Side-chain swaps in a minibinder against a nuclear transport factor 2 family protein

The target is a nuclear transport factor 2 family protein, or possibly one domain of it: MSSAPPMTSTPSTSSTAPTTSAAAAKTTAGAIKRMEDLLHALGRGDLKTLCVIAGPAMKKAEAEGVGSCEKAFTGMLSMISAKQKSALRTATVDPAKVATHGGKVEVPASAIRASVTFTEAELGDTVLEYQGDNWYVVD

The starting minibinder is: QNLETYRVDAKIDGKDHRFRIVYDADTKKAKLLSADKPIPKDLVVLFAFERKGDQIPVVIDANGDVVAIPRDKPSAAEAMLFGPGGPKVTKQ

A model of the two together, with the target as the first chain:
């Protein structure tokens, strides 16, 4: 009954790497999980994971003069508090506040559920796009 | 001429930093006027300020070089980088 064969991101799942998760699903729920993975990585200071998930967006930012992905996230992480990092490690996304448009998923700051409130100026609107095998932050 | 001076108060690795920048609205370029402490190596200071409805992201590196990226709407990466814990920016 697979209701949507395109919802599976990997055509050959029986022999694939175990790193493919619910975030690999080409669905809004998969994008939400990917966004939660990003927030949790941000709270952990996990530069490798951050730069994988936000790779496309950070390439654009680097071209504009922000610096390398690792350097930029190191700078951002050096300016947030331990309380903010802790809040990010357990943050979730309210699916009712997420918008899907033309193959992209937009997660506004108001959709972030965390032990501290993050304003739009603090997190902005995150846009994810499915690219090949997973959802990535673009722009 | 259209020069505006901004004070930037940031907390970096728990330590208070104060920068002053000048922004030239005609050329859309910024310069670092002063910093009370050196910026730690291997990172950049990221902040944004609003000017006449535009969001102006700014990056200061450890060498003191400043890049301003004026635009109507920040990209997703810019919003993520400039949001949490962002410096306090005060026009002088």

All structures and binding outcomes here are computed predictions, not measurements.

The first variant combines Ala76Leu and Gly85Ile in the binder and is predicted to bind more weakly than the starting design, which remains the parent for comparison. Both original residues only graze the target. Leu76 reaches the target's Val137 and Ile85 meets its Ile80 and Phe118, but these added nonpolar contacts do not explain the decline.

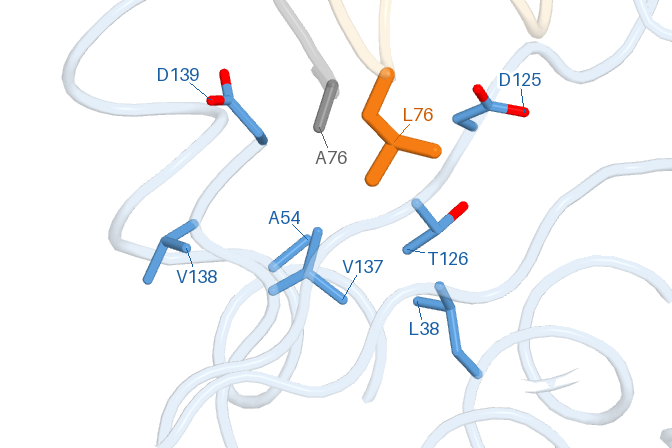
Ala76Leu near the target's Val137 and Asp139, with the old side chain gray, the new one orange and target residues blue. Throughout, dashed lines are the polar contacts of just the one model drawn; the text goes by what most predictions agree on, which may be fewer bonds.

Pairing Asp13Arg with Leu43Ala is predicted to be severely damaging. In the parent, Asp13 makes a backbone hydrogen bond with the target's Ser78, and Leu43 rests on its Thr74 and Gly75. The variant has no reliable placement on the target, and either the charge reversal or the lost nonpolar bulk could be responsible.

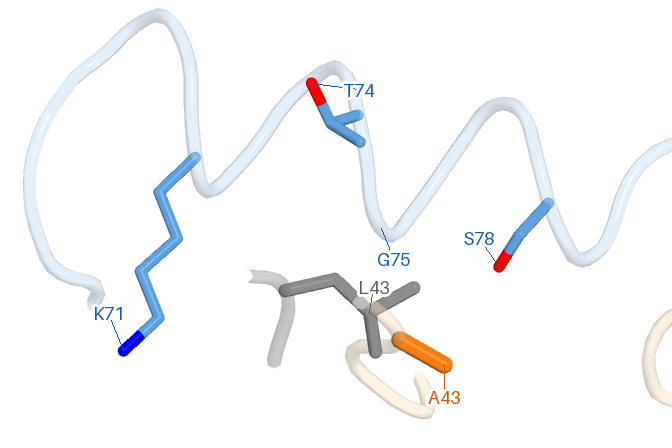
Leu43Ala beside the target's Thr74 and Gly75.

With Leu46Val and Ala76Leu, the binder is predicted to bind far more weakly. No convincing complex emerges. The parent's Leu46 extends from a strand to the target's Ala72 and Met76, a reach that valine may lack, although Leu76 could also contribute.

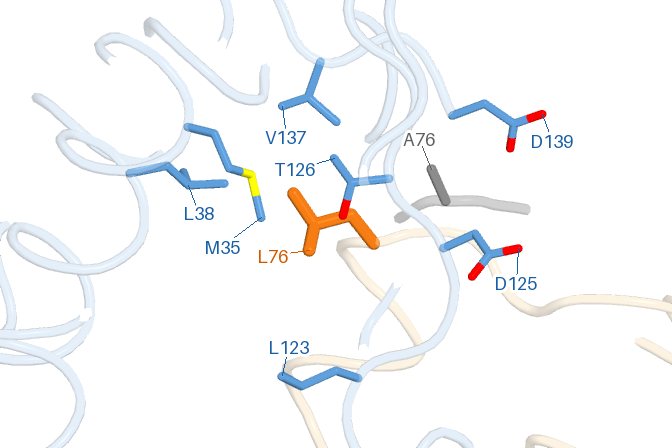
Ala76Leu near the target's Asp125, Thr126, Val137 and Asp139.

Ile12Thr together with Pro84Ala is predicted to be highly damaging, leaving the binding geometry uncertain. In the parent, Ile12 lies against the target's Met79, and Pro84 against its Met76 and Glu122. Both swaps remove nonpolar surface next to a methionine, a plausible cost that cannot be divided between them.

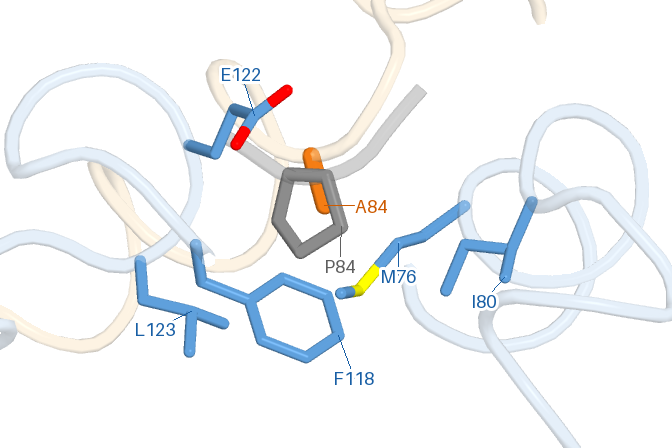
Pro84Ala near the target's Met76, Ile80 and Glu122.

The single swap Leu81Gly is predicted to weaken binding greatly. Leu81 projects from the binder's first helix into a nonpolar patch formed by the target's Met58, Ala72 and Phe73. Glycine probably leaves this patch empty and may also loosen the helix, and no dependable complex is modelled.

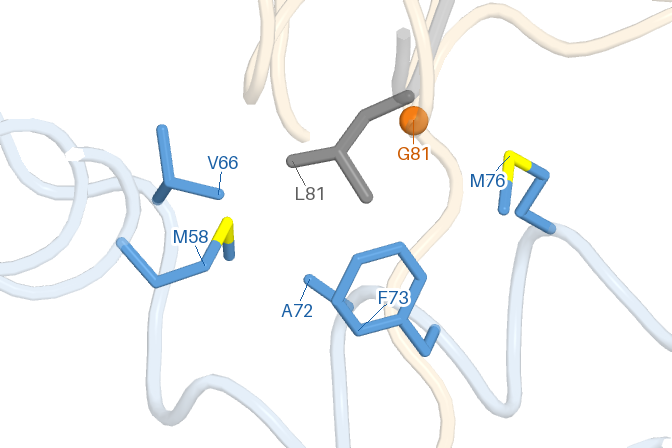
Leu81Gly facing the target's Met58, Ala72 and Phe73.

Leu43Ile is predicted to be strongly advantageous, and this variant becomes the parent. Isoleucine covers the same target residues as leucine, Thr74 and Gly75. Next door, however, the binder's Val44 gains a backbone hydrogen bond with the target's Lys71 and a contact with its Ala72, while the binder's Pro84 reaches the target's Ile80. Branching closer to the backbone may settle this loop against the target helix.

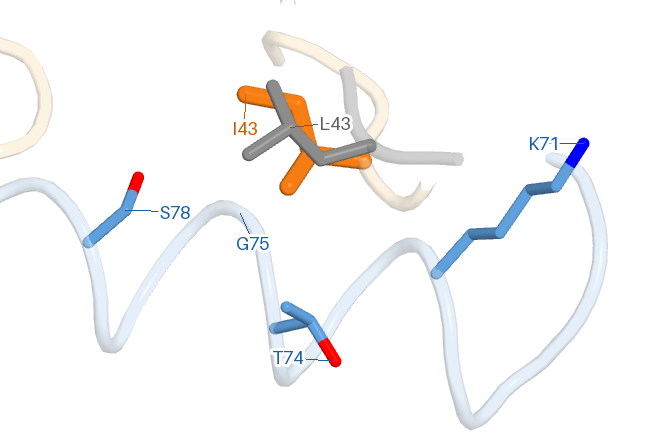
Leu43Ile beside the target's Lys71, Thr74 and Gly75.

A variant carrying Ile12Lys is predicted to bind much more weakly. The parent's contact between Ile12 and the target's Met79 gives way to an uncertain placement of the whole binder. Since charged lysine and the earlier polar threonine both accompany large losses, this strand position probably needs a nonpolar side chain.

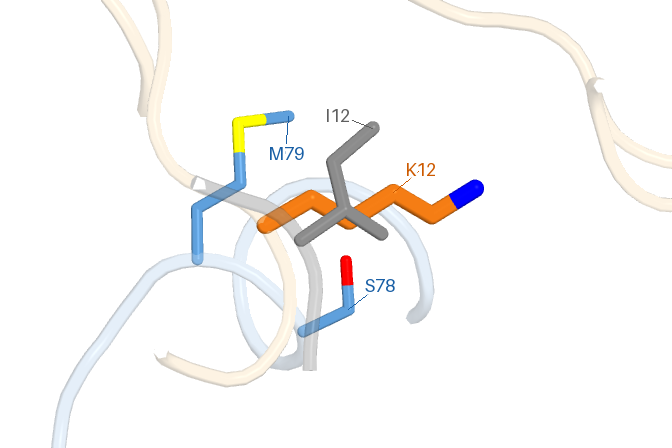
Ile12Lys near the target's Ser78 and Met79, with the variant superimposed on the parent's pose.

Met80Tyr, in the binder's first helix, is predicted to be damaging. Methionine touches the target's Leu38 and Phe73. Tyrosine keeps Leu38, adds Leu123 and hydrogen-bonds to Thr126, but loses Phe73. A flexible chain may fit among these nonpolar residues better than a rigid ring, even one that finds a polar partner.

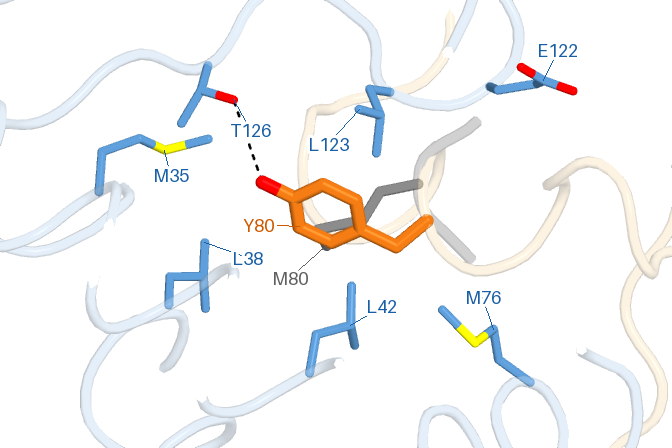
Met80Tyr among the target's Leu38, Leu123 and Thr126, with the parent superimposed on the variant's pose.

Weaker binding is predicted for Lys11Tyr with Asp42Gln. Position 11 only brushes the target's Ser78 and Met79 before and after. Position 42 stays at the fringe of its Lys71 and Thr74, with glutamine also approaching Glu70. Removing a negative charge near Lys71 might matter, but such faint contacts offer no clear explanation.

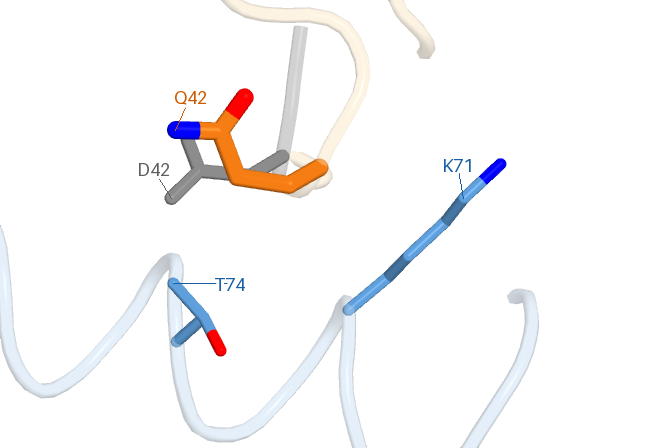
Asp42Gln near the target's Lys71 and Thr74.

The adjacent helix swaps Ala76Gly and Ala77Val are predicted to be advantageous, and both are carried forward. Glycine gives up alanine's packing against the target's Asp139, while Val77 keeps the target's Ala57 and adds Met58. The binder's Met80 gains the target's Leu42, and Pro84 trades the target's Ile80, Gln84 and Phe118 for Met76. The helix may sit more snugly, though neither swap can be credited alone.

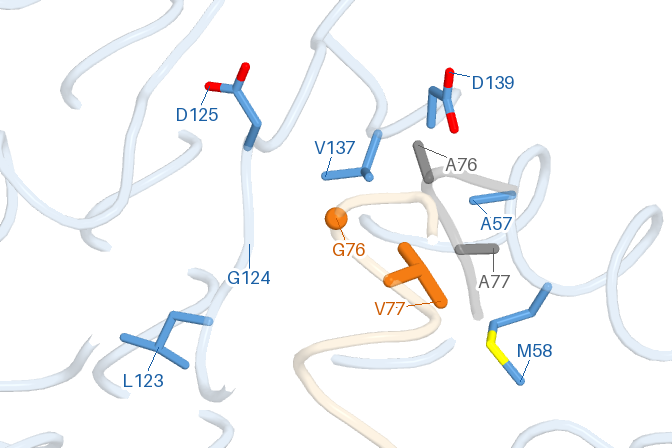
Ala77Val and Ala76Gly near the target's Ala57, Met58 and Asp139.

Combining Val59Glu and Pro84Thr gives a binder predicted to bind far more weakly. Glu59 retains valine's contact with the target's Val66 and hydrogen-bonds to the Gly67 backbone. Thr84 keeps the target's Met76, adds Ile80 and hydrogen-bonds to the Glu122 backbone, but the binder's Met80 loses the target's Phe73. The new bonds may not repay the cost of removing water from polar groups in nonpolar surroundings.

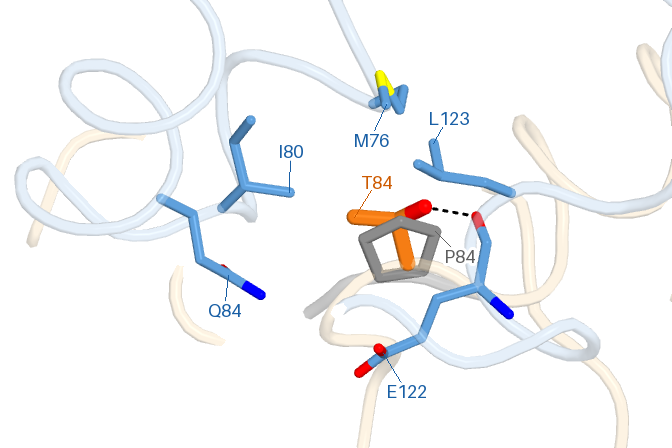
Pro84Thr near the target's Met76, Ile80 and Glu122.

Val59Leu with Gly76Tyr is predicted to be very damaging, and yields no credible complex. In the parent, Val59 meets the target's Val66, while Gly76 skims its residues Leu123 to Thr126 and Asp139. Crowding at position 76 would agree with the earlier leucine variants, but a poor fit of Leu59 is also possible.

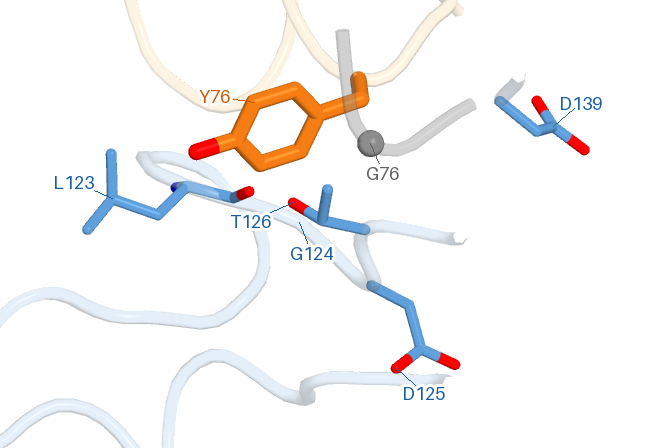
Gly76Tyr near the target's Asp125, Thr126 and Asp139, with the variant superimposed on the parent's pose.

The variant with Ile43Tyr and Leu46Val is predicted to bind more weakly. Tyr43 spreads beyond the target's Thr74 and Gly75 to Lys71 and Ser78, and position 46 shifts from the target's Ala72 to Met76. The binder's Val44 loses its hydrogen bond and packing with Lys71, and Met80 loses the target's Phe73. Wider coverage may come at the expense of the loop's close fit.

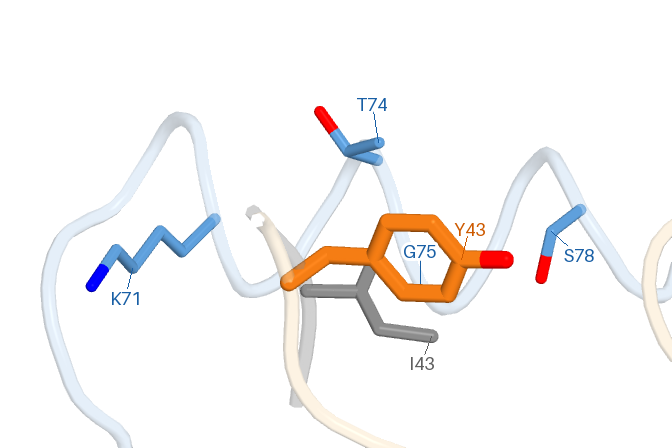
Ile43Tyr along the target's Lys71, Thr74, Gly75 and Ser78.

Leu46Val, this time with Leu81Ile, is predicted to be damaging. Ile81 touches the same target residues as leucine, Met58, Ala72 and Phe73, whereas Val46 again exchanges Ala72 for Met76. Every variant containing Val46 falls behind its parent, which suggests that leucine's length matters, although the swap never appears alone.

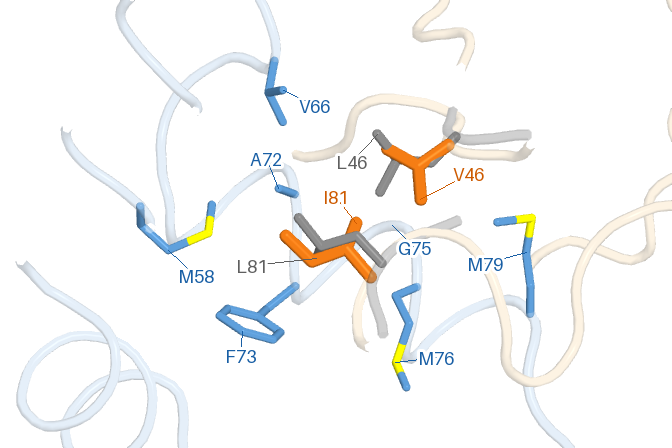
Leu81Ile and Leu46Val around the target's Met58, Ala72, Phe73 and Met76.

Much weaker binding is predicted when Asp13Glu accompanies Val44Thr. Both loop positions keep their backbone hydrogen bonds, to the target's Ser78 and Lys71 respectively. Threonine, however, loses valine's packing against Lys71 and Ala72. Replacing a methyl group with a hydroxyl may spoil this small nonpolar contact, though an effect of Glu13 cannot be excluded.

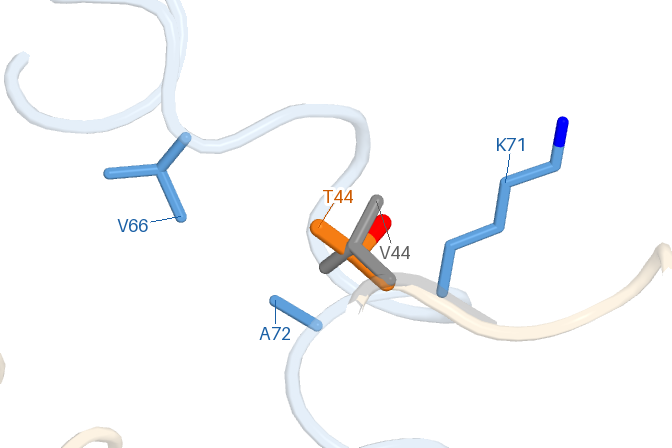
Val44Thr beside the target's Val66, Lys71 and Ala72.

With Ala48Met and Pro84Met, the binder is predicted to bind more tightly, and it becomes the parent. Position 48 has no consistent target contact in either form. Where proline touches the target's Met76 and Glu122, Met84 reaches Ile80, Phe118, Glu122 and Leu123. The binder's Met80 gains a backbone hydrogen bond with Glu122 and Phe82 meets the target's Val66, although Val44 no longer packs against Lys71. Methionine's long nonpolar chain plausibly suits the hollow at position 84, but Met48 may help indirectly.

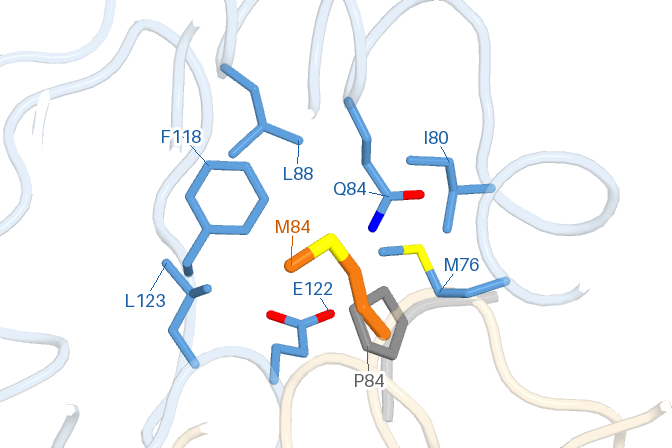
Pro84Met among the target's Ile80, Phe118, Glu122 and Leu123.

Leu46Phe alone is predicted to be severely damaging. The ring keeps leucine's contact with the target's Ala72 and adds Val66 and Met79. Yet the binder's Val44 loses both Ala72 and its hydrogen bond with Lys71, and Met80 loses its bond with Glu122. The larger side chain appears to wedge the surfaces apart.

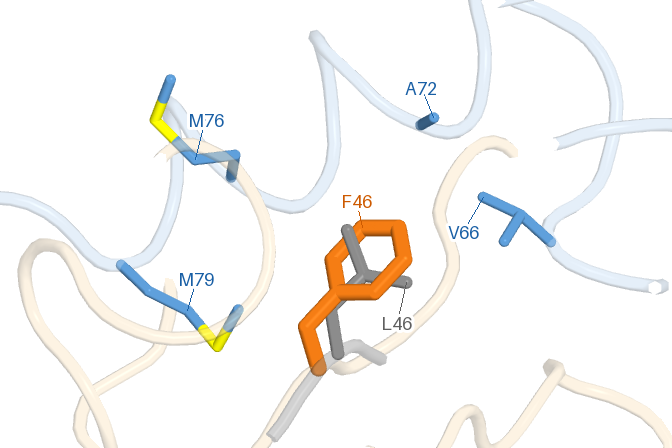
Leu46Phe among the target's Val66, Ala72 and Met79.

Leu46Tyr is predicted to bind far more weakly than the parent. Tyrosine keeps the target's Ala72, adds Val66 and Gly75, and hydrogen-bonds to the Val66 backbone. The binder's Met84 gains the target's Leu42 and Val44 regains packing with Lys71, but the backbone bond to Lys71 breaks and Ile43 leaves the target's Thr74 and Gly75. As with phenylalanine, the ring seems to displace the neighboring loop.

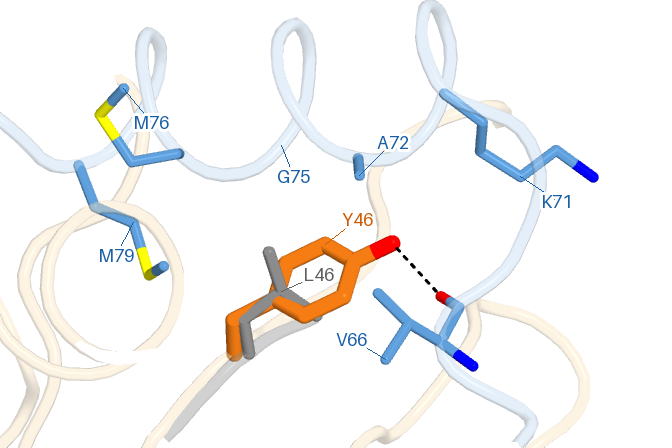
Leu46Tyr among the target's Val66, Lys71, Ala72 and Gly75.

The best design overall carries Leu43Ile, Ala48Met, Ala76Gly, Ala77Val and Pro84Met. It is predicted to bind far more tightly than the starting design, through a confidently modelled interface.

Its sequence is: QNLETYRVDAKIDGKDHRFRIVYDADTKKAKLLSADKPIPKDIVVLFMFERKGDQIPVVIDANGDVVAIPRDKPSGVEAMLFGMGGPKVTKQ

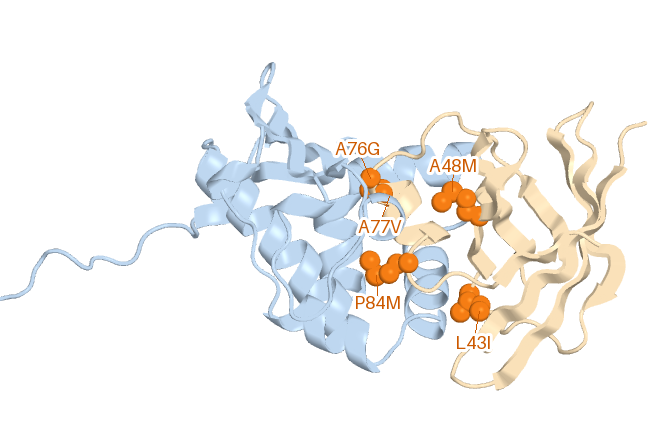
The final complex, with the target pale blue, the binder pale orange and the side chains that differ from the start as orange spheres.

For this target, the predictions favor closely fitted nonpolar side chains supported by backbone hydrogen bonds. On the binder's helix, they favor Leu81 against the target's Met58, Ala72 and Phe73, and flexible Met80 against its Leu42, Phe73 and Leu123. Along the target helix from Lys71 to Met79, they favor branched aliphatic residues at binder positions 12, 43, 44 and 46, with backbone bonds from Val44 to Lys71 and Asp13 to Ser78. Support for glycine at 76, valine at 44, 59 and 77, and methionine at 48 and 84 comes only from paired swaps. The binder's Arg71 and Lys73 form salt bridges with the target's Glu64 and Asp125, but their value is untested.

The predictions disfavor aromatic rings at binder positions 46 and 80, a charge at 12 and removal of the side chain at 81. Less certainly, they disfavor bulk at 43 and 76, a shorter chain at 43 or 46, and polar groups at 44, 59 and 84. Extra contacts generally bring no predicted benefit when they displace those that seat the binder's loop and helix.